Target, a lysozyme inhibitor LprI family protein from Nostocales (possibly one domain of it): MNVCTQLSYQNADQKLNQVYQQLLPKLEKSRRQKLIFAQQAWIKFRDTSCEFEKSRYEQGSIVATVYLTCLEKTTKQRTQQLQEYLKPDP

Starting design, an 81-residue minibinder: NLSPKDQAIFANPAAMQETRRAIYSTEGQISDLEQRIDEIRRDSPGSSGGDREIRRLEAAIRALERKLKALYDLLQRLSNQ

Predicted complex (target, then binder):
């Protein structure tokens, strides 16, 4: 379970990075800076939110599973948000 | 408070999180320096003092780009574990 969950998070992180790297060069300099700041805030929010979720549990494989699943889910959600920015404007 | 087994499970994701945070921070530092260079070019075009400061900032950017490459290399190694 936890090895598979770890791999799922790693895959989600890799996909986020792929989309982020596609988006950055398409943005003019000022918008690129705003995206970088948004990522800084987002990753802090993700990491602290997932620490909060895992705090319900004291020990065992459930702690790792809850934490890694939270990281994967929130990372996939951010990827979807960034993918929307890649779509052409109407 | 984590068992040694649980510590091993968390070591790689924790290192990846720290590395990703450092990547975004380093990118932000580069962006700030690039903005400063643009301001000097706008406000002090062709001045010898402005040109000296631009060269100093460009050297700082190159150092940060080396750090950024090292962070991406580290992230790749962590992703292969």
């Amino acid at each position: 379970m936890n090895v598979c969950t770890q791999l799922s998070y790693q895959n989600a992180d890799q996909k986020l990075n792929q989309v982020y790297q596609q988006l950055l060069p398409k943005l003019e300099k000022s918008r690129r800076q705003k995206l970088i700041f948004a990522q800084q805030a987002w990753i802090k929010f993700r990491d602290t939110s997932c620490e909060f979720e895992k705090s319900r549990y004291e020990q065992g494989s459930i702690v790792a599973t809850v934490y890694l699943t939270c990281l994967e889910k929130t990372t996939k959600q951010r990827t979807q948000q960034l993918q929307e920015y890649l779509k052409p404007d109407p | 408070n984590l068992s040694p087994k649980d510590q091993a499970i968390f070591a790689n994701p924790a290192a990846m999180q720290e590395t990703r945070r450092a990547i975004y921070s380093t990118e932000g530092q580069i962006s700030d320096l690039e903005q400063r260079i643009d301001e000097i070019r706008r406000d002090s075009p062709g001045s010898s003092g402005g040109d000296r400061e631009i060269r100093r900032l460009e050297a700082a950017i190159r150092a940060l780009e080396r750090k950024l490459k090292a962070l991406y290399d580290l992230l790749q190694r962590l992703s292969n574990q």

The site is mostly helical. The binder's first helix runs from a hydrophobic patch at target V63, A64, Y67 and L68, past the polar D13, N17 and D47, to Y20, I36 and Q33, while its second helix reaches target Q21. All structures and binding effects here are model predictions, and none is an experimental finding. Each candidate is compared with the parent sequence, the best design at that point.

The first candidate is S31M, at a first-helix serine that grazes target Q33 and I36. Predicted recognition of the target is intact, and the parent sequence stays. Methionine packs against both residues and target K29, but binder F10 and N12 lose contacts elsewhere, which may offset any gain.

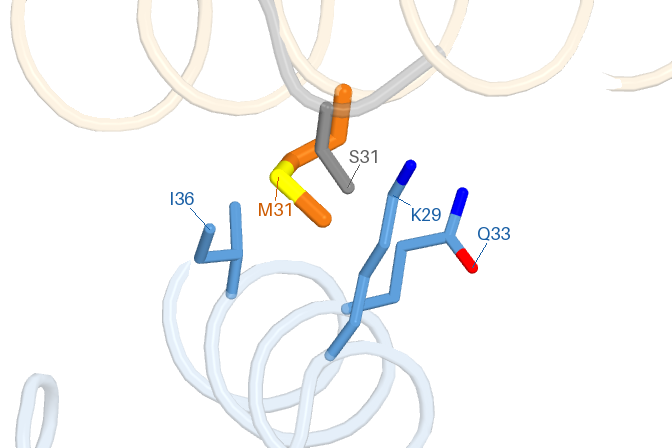
S31M near target K29, Q33 and I36, with the old side chain gray, the new one orange and target residues blue. Dashes in these pictures mark polar contacts in a single prediction; some don't hold up in repeat predictions, and the text doesn't count them.

I9F replaces an isoleucine that rests on target N2, early in the first helix. The variant will presumably bind on par with the parent sequence, and is not kept. The ring extends to target V3, Q6 and L68, so there seems to be room for bulk but little reward.

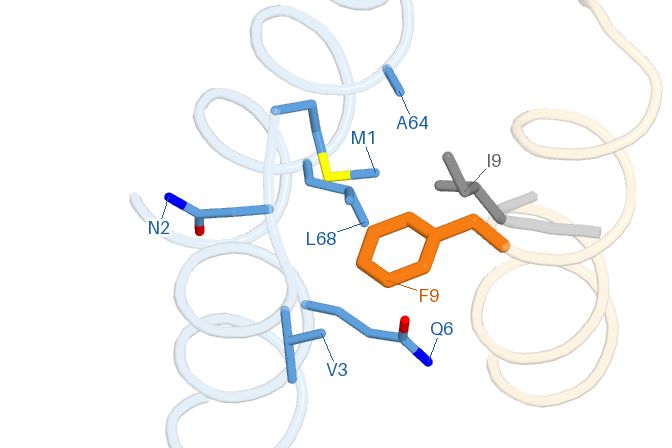
I9F with target N2, V3, Q6 and L68.

Q81R changes the binder's last residue, which only brushes target Q10. The replacement does not alter predicted binding and is left out. Arginine finds no lasting partner, as might be expected at a mobile chain end.

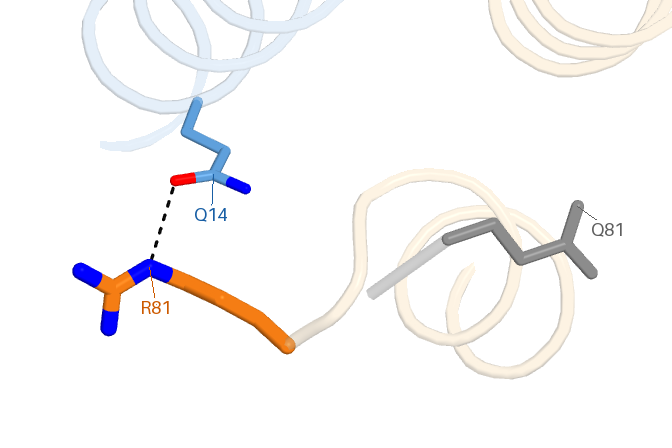
Q81R near target Q14, with the old binder superimposed on the new pose.

G28A adds a methyl group to a first-helix glycine lying loosely against target I36 and Q40. The variant is modelled as an improved binder and becomes the parent sequence. Alanine packs on target F37, although binder Q17 and Y24 lose some contacts. The likely benefits are a filled gap and a steadier helix, since alanine favors helices more than glycine does.

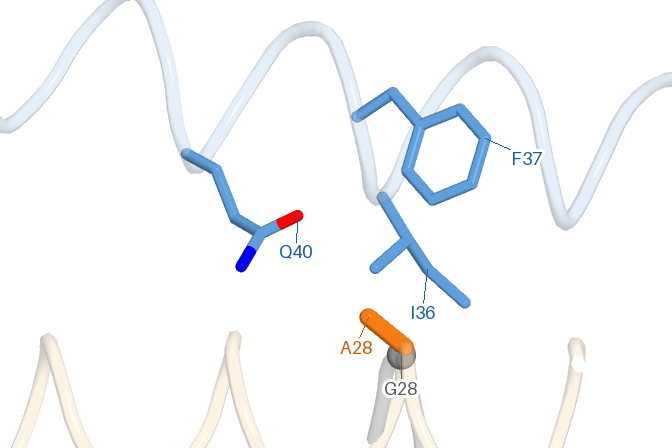
G28A with target I36, F37 and Q40.

In the middle of that helix, R20Q replaces an arginine that forms a salt bridge with target D13, hydrogen-bonds to N17 and packs on I43. It is expected to strengthen the complex and is carried forward. Glutamine gives up the salt bridge but keeps the other contacts, and binder F10 gains target K54. A shorter, neutral polar group may be easier to accommodate here. Binder A28 loses its hold on target F37, so that contact appears dispensable.

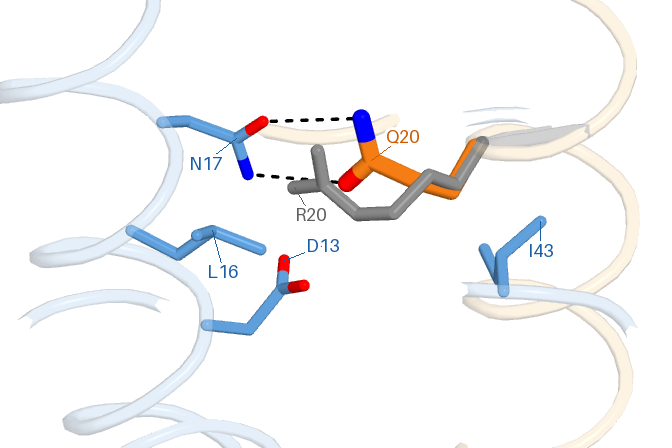
R20Q with target D13, N17 and I43.

I9N+M16F alters an isoleucine now in slight contact with target N2, Q6 and L68, and a methionine packed on target Y9, Q10 and D13. Predicted recognition is far poorer, and the pair is dropped. F16 keeps the methionine's partners, N9 has no steady contact, and binder F10 slips off target K54, V63 and A64. Either lost hydrophobicity at position 9 or a rigid ring at 16 could be responsible.

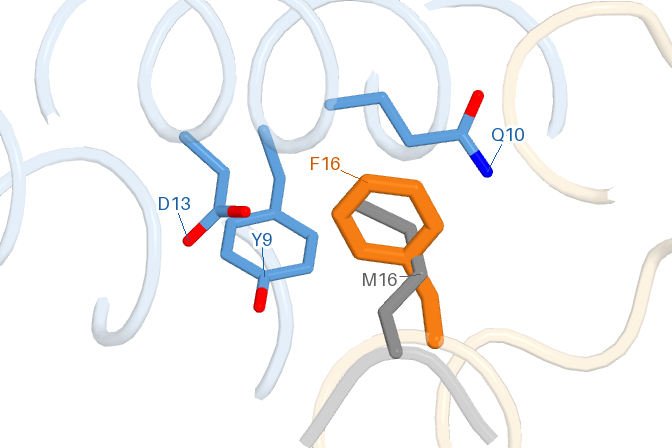
M16F with target Y9, Q10 and D13.

F10L shrinks the phenylalanine that lies across target K54, V63, A64 and Y67. The variant will presumably bind much more weakly, so the parent sequence stands. Leucine makes no steady contact, and binder N12 lets go of target Q6 and Q10. The broad ring probably anchors this end of the helix in a way a smaller aliphatic group cannot.

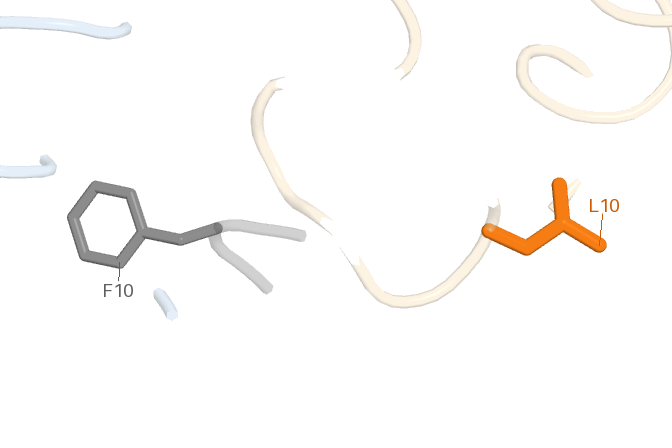
F10L, with the old binder superimposed on the new pose and no target residue close enough to draw.

On the second helix, L75H replaces a leucine that skims target D13 and N17. Computed binding is essentially unaltered, and leucine is retained. Histidine hydrogen-bonds to both residues, but binder F10 loses much of its packing. The effects may cancel, or the new bonds may merely replace bonds to water.

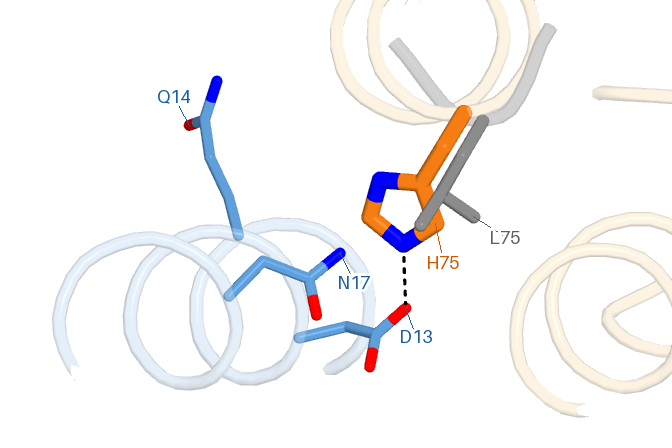
L75H with target D13, Q14 and N17.

Y24L removes a first-helix tyrosine that packs among target Y20, Q39, Q40 and I43 and hydrogen-bonds to Q39. The variant is modelled as a severely compromised binder and is set aside. Leucine touches the same residues but cannot make the hydrogen bond, and neighboring binder Q20 and R21 lose contacts with target N17 and I43. This spot appears to need the ring's size, its hydroxyl, or both.

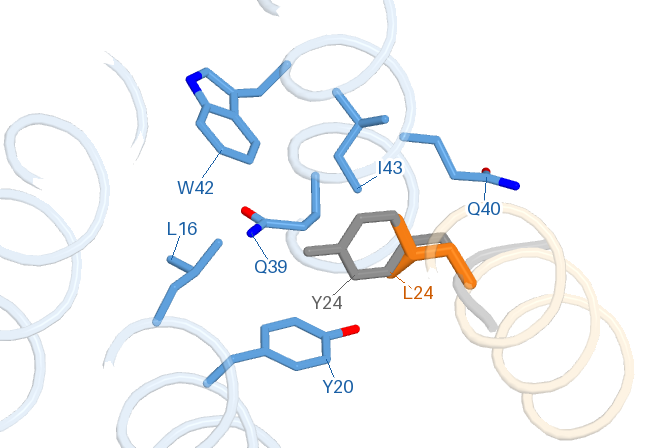
Y24L with target Y20, Q39, Q40 and I43.

Farther along, Q35R replaces a glutamine hydrogen-bonded to target Q33. It is expected to weaken the complex and is not adopted. Arginine loses that bond and only grazes target F37, while distant binder F10 loosens. Positive charge may be unwelcome near the target's basic stretch around K29.

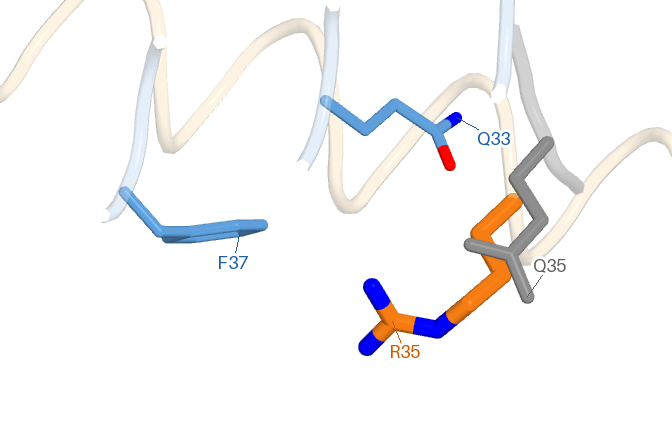
Q35R with target Q33 and F37.

F10I+Q81S changes the ring on target K54, V63, A64 and Y67, along with the terminal glutamine that brushes target Q6 and Q10. Predicted recognition is far poorer, and neither replacement is kept. Both new residues lack steady contacts. The earlier single replacements make position 10 the likelier cause, though this pair cannot establish it.

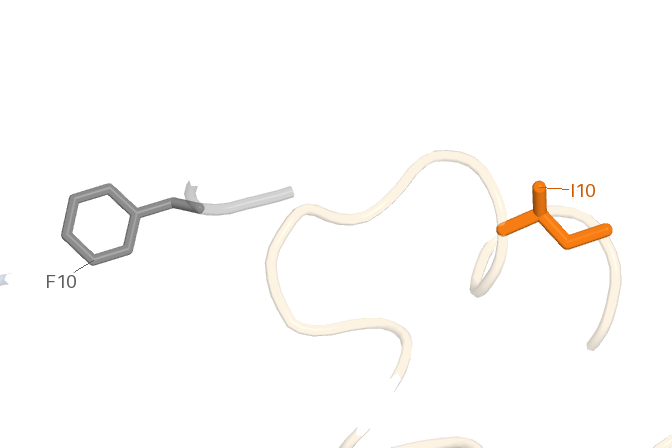
F10I, with the old binder superimposed on the new pose and no target residue within drawing range.

Y72K replaces a second-helix tyrosine that packs on target Q21. The variant will presumably bind about as well as the parent sequence, which stays. Lysine hydrogen-bonds to the same glutamine, apparently an even trade for the ring's packing.

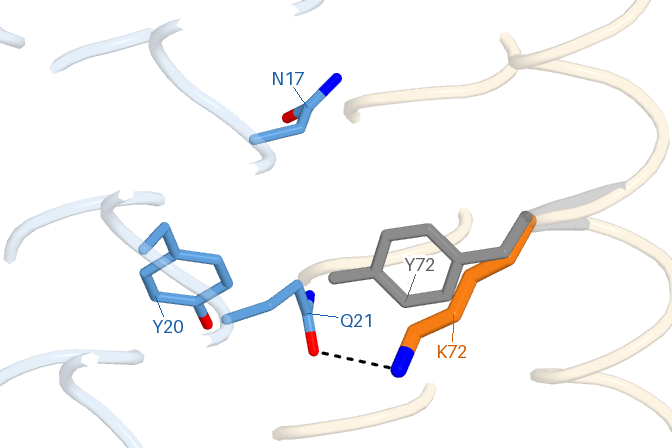
Y72K with target N17, Y20 and Q21.

E27Q+Y72W changes that tyrosine together with a first-helix glutamate that hydrogen-bonds to target Y20 and packs on Y20 and I36. The pair boosts predicted binding and enters the parent sequence. Q27 preserves the glutamate's contacts, W72 spreads across target N17, Y20 and Q21, and binder Q20 gains a hydrogen bond to target D13. Removing a charge beside hydrophobic surface and adding a wider ring could each help, and their contributions cannot be separated.

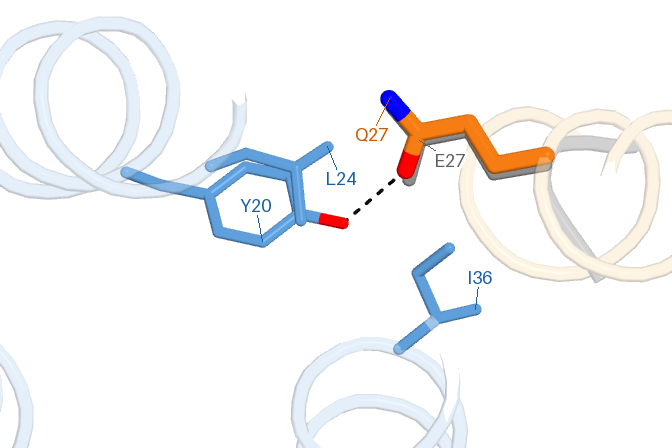
E27Q with target Y20, L24 and I36.

Q20I replaces the glutamine that now hydrogen-bonds to target D13 and N17 and packs on I43. The variant is modelled as a much poorer binder and is discarded. Only the I43 packing survives, and binder N12 and M16 also lose contacts. Arginine and glutamine can both bond to this polar patch, whereas isoleucine probably covers it without satisfying it.

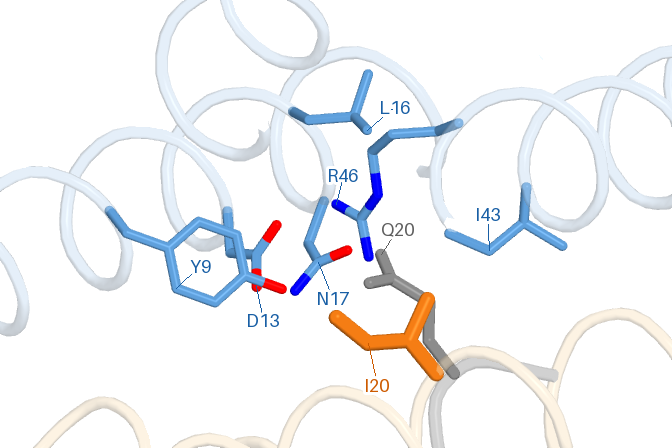
Q20I with target D13, N17, I43 and R46.

P13V replaces a first-helix proline packed on target Y9 and L68. It is expected to strengthen the complex and joins the parent sequence. Valine itself packs only on target Y9, but binder I9 settles onto target Q6 and L68, and binder N12 hydrogen-bonds to target Q6. Releasing proline's backbone constraint may let this segment seat better.

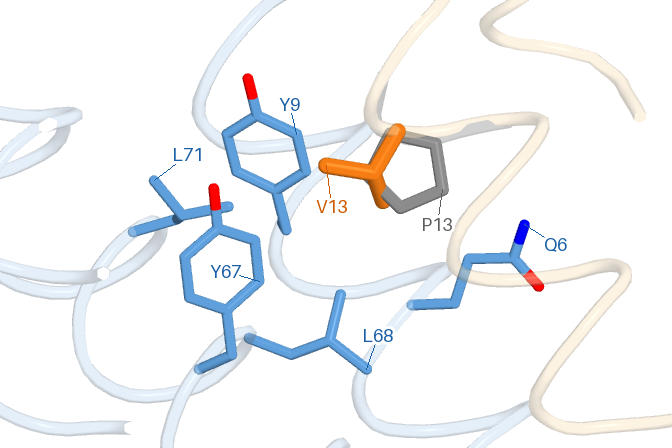
P13V with target Q6, Y9, Y67 and L68.

Q27F puts a ring where glutamine hydrogen-bonds to target Y20 and packs on Y20 and I36. Predicted recognition is poorer, so glutamine stays. Phenylalanine keeps the packing and adds target L24, but loses the bond that both glutamate and glutamine make. That bond seems worth more than extra hydrophobic surface.

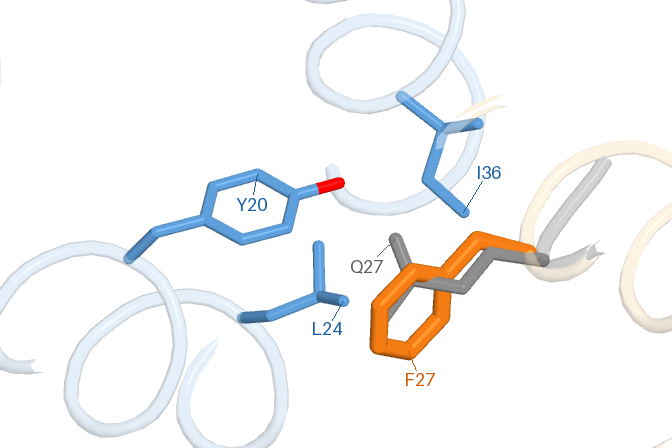
Q27F with target Y20, L24 and I36.

N1Y+V13I changes the binder's first residue, which skims the target's E58, Q59 and G60 loop, and the valine on target Y9. The variant will presumably bind on par with the parent sequence, and is not taken up. Y1 makes a backbone-to-backbone hydrogen bond with target G60, which needs no particular side chain, while I13 trades target Y9 for Y67 and L68. The packing appears to move without improving.

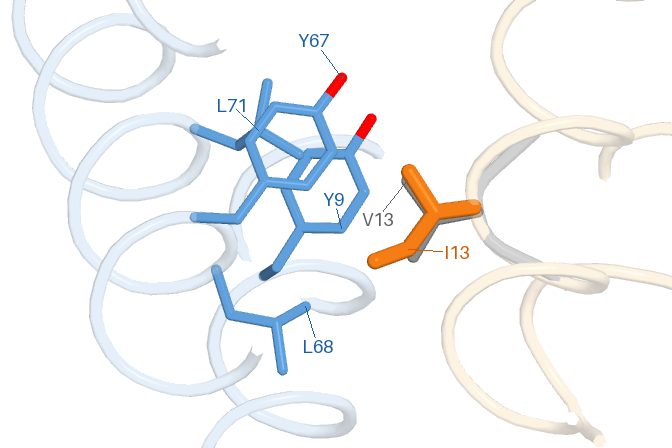
V13I with target Y9, Y67, L68 and L71.

I9Y+W72Y replaces the isoleucine on target N2, V3, Q6 and L68 and the tryptophan on target N17, Y20 and Q21. The pair impairs predicted binding and is dropped. Binder Y9 hydrogen-bonds to the backbone of target V3 but leaves L68, and binder Y72 retains only target Q21. Since phenylalanine is tolerated at position 9, losing tryptophan is a plausible cause, but the added hydroxyl could also matter.

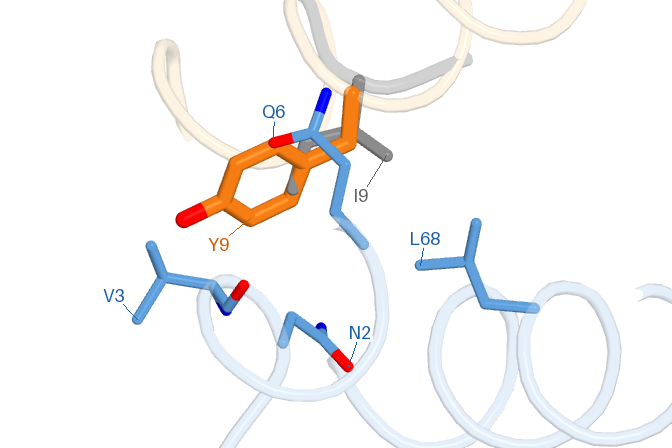
I9Y with target N2, V3, Q6 and L68.

The best design overall carries P13V+R20Q+E27Q+G28A+Y72W. It is predicted to bind far better than the starting design, and its interface is modelled with confidence.

Final design: NLSPKDQAIFANVAAMQETQRAIYSTQAQISDLEQRIDEIRRDSPGSSGGDREIRRLEAAIRALERKLKALWDLLQRLSNQ

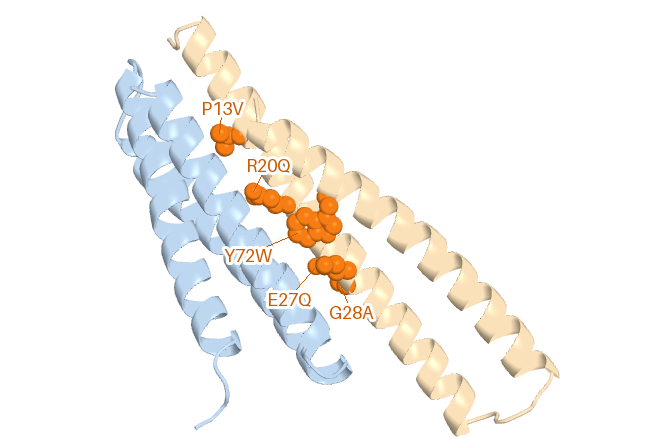
The final complex, with the target pale blue, the binder pale orange and side chains that differ from the start as orange spheres.

The predictions favor a first helix anchored by two aromatic residues: F10 on target K54, V63, A64 and Y67, and Y24 among target Y20, Q39 and I43. Between them, binder position 20 suits a neutral hydrogen-bonding side chain facing target D13 and its polar neighbors. Binder Q17 and R21 engage target D47, though neither is tested by replacement. Beyond the anchors, the models prefer glutamines at binder positions 27 and 35, bonded to target Y20 and Q33. They also favor valine over proline at 13, alanine over glycine at 28 and, less certainly, a hydrophobic residue at 9 and tryptophan at 72.

The replacements to avoid, on these predictions, are aliphatic residues at either anchor, hydrophobic ones that remove the hydrogen bonds at 20 or 27, and arginine at 35. Those tried at binder positions 31 and 75 and at the chain ends bring no computed gain, even where they add contacts.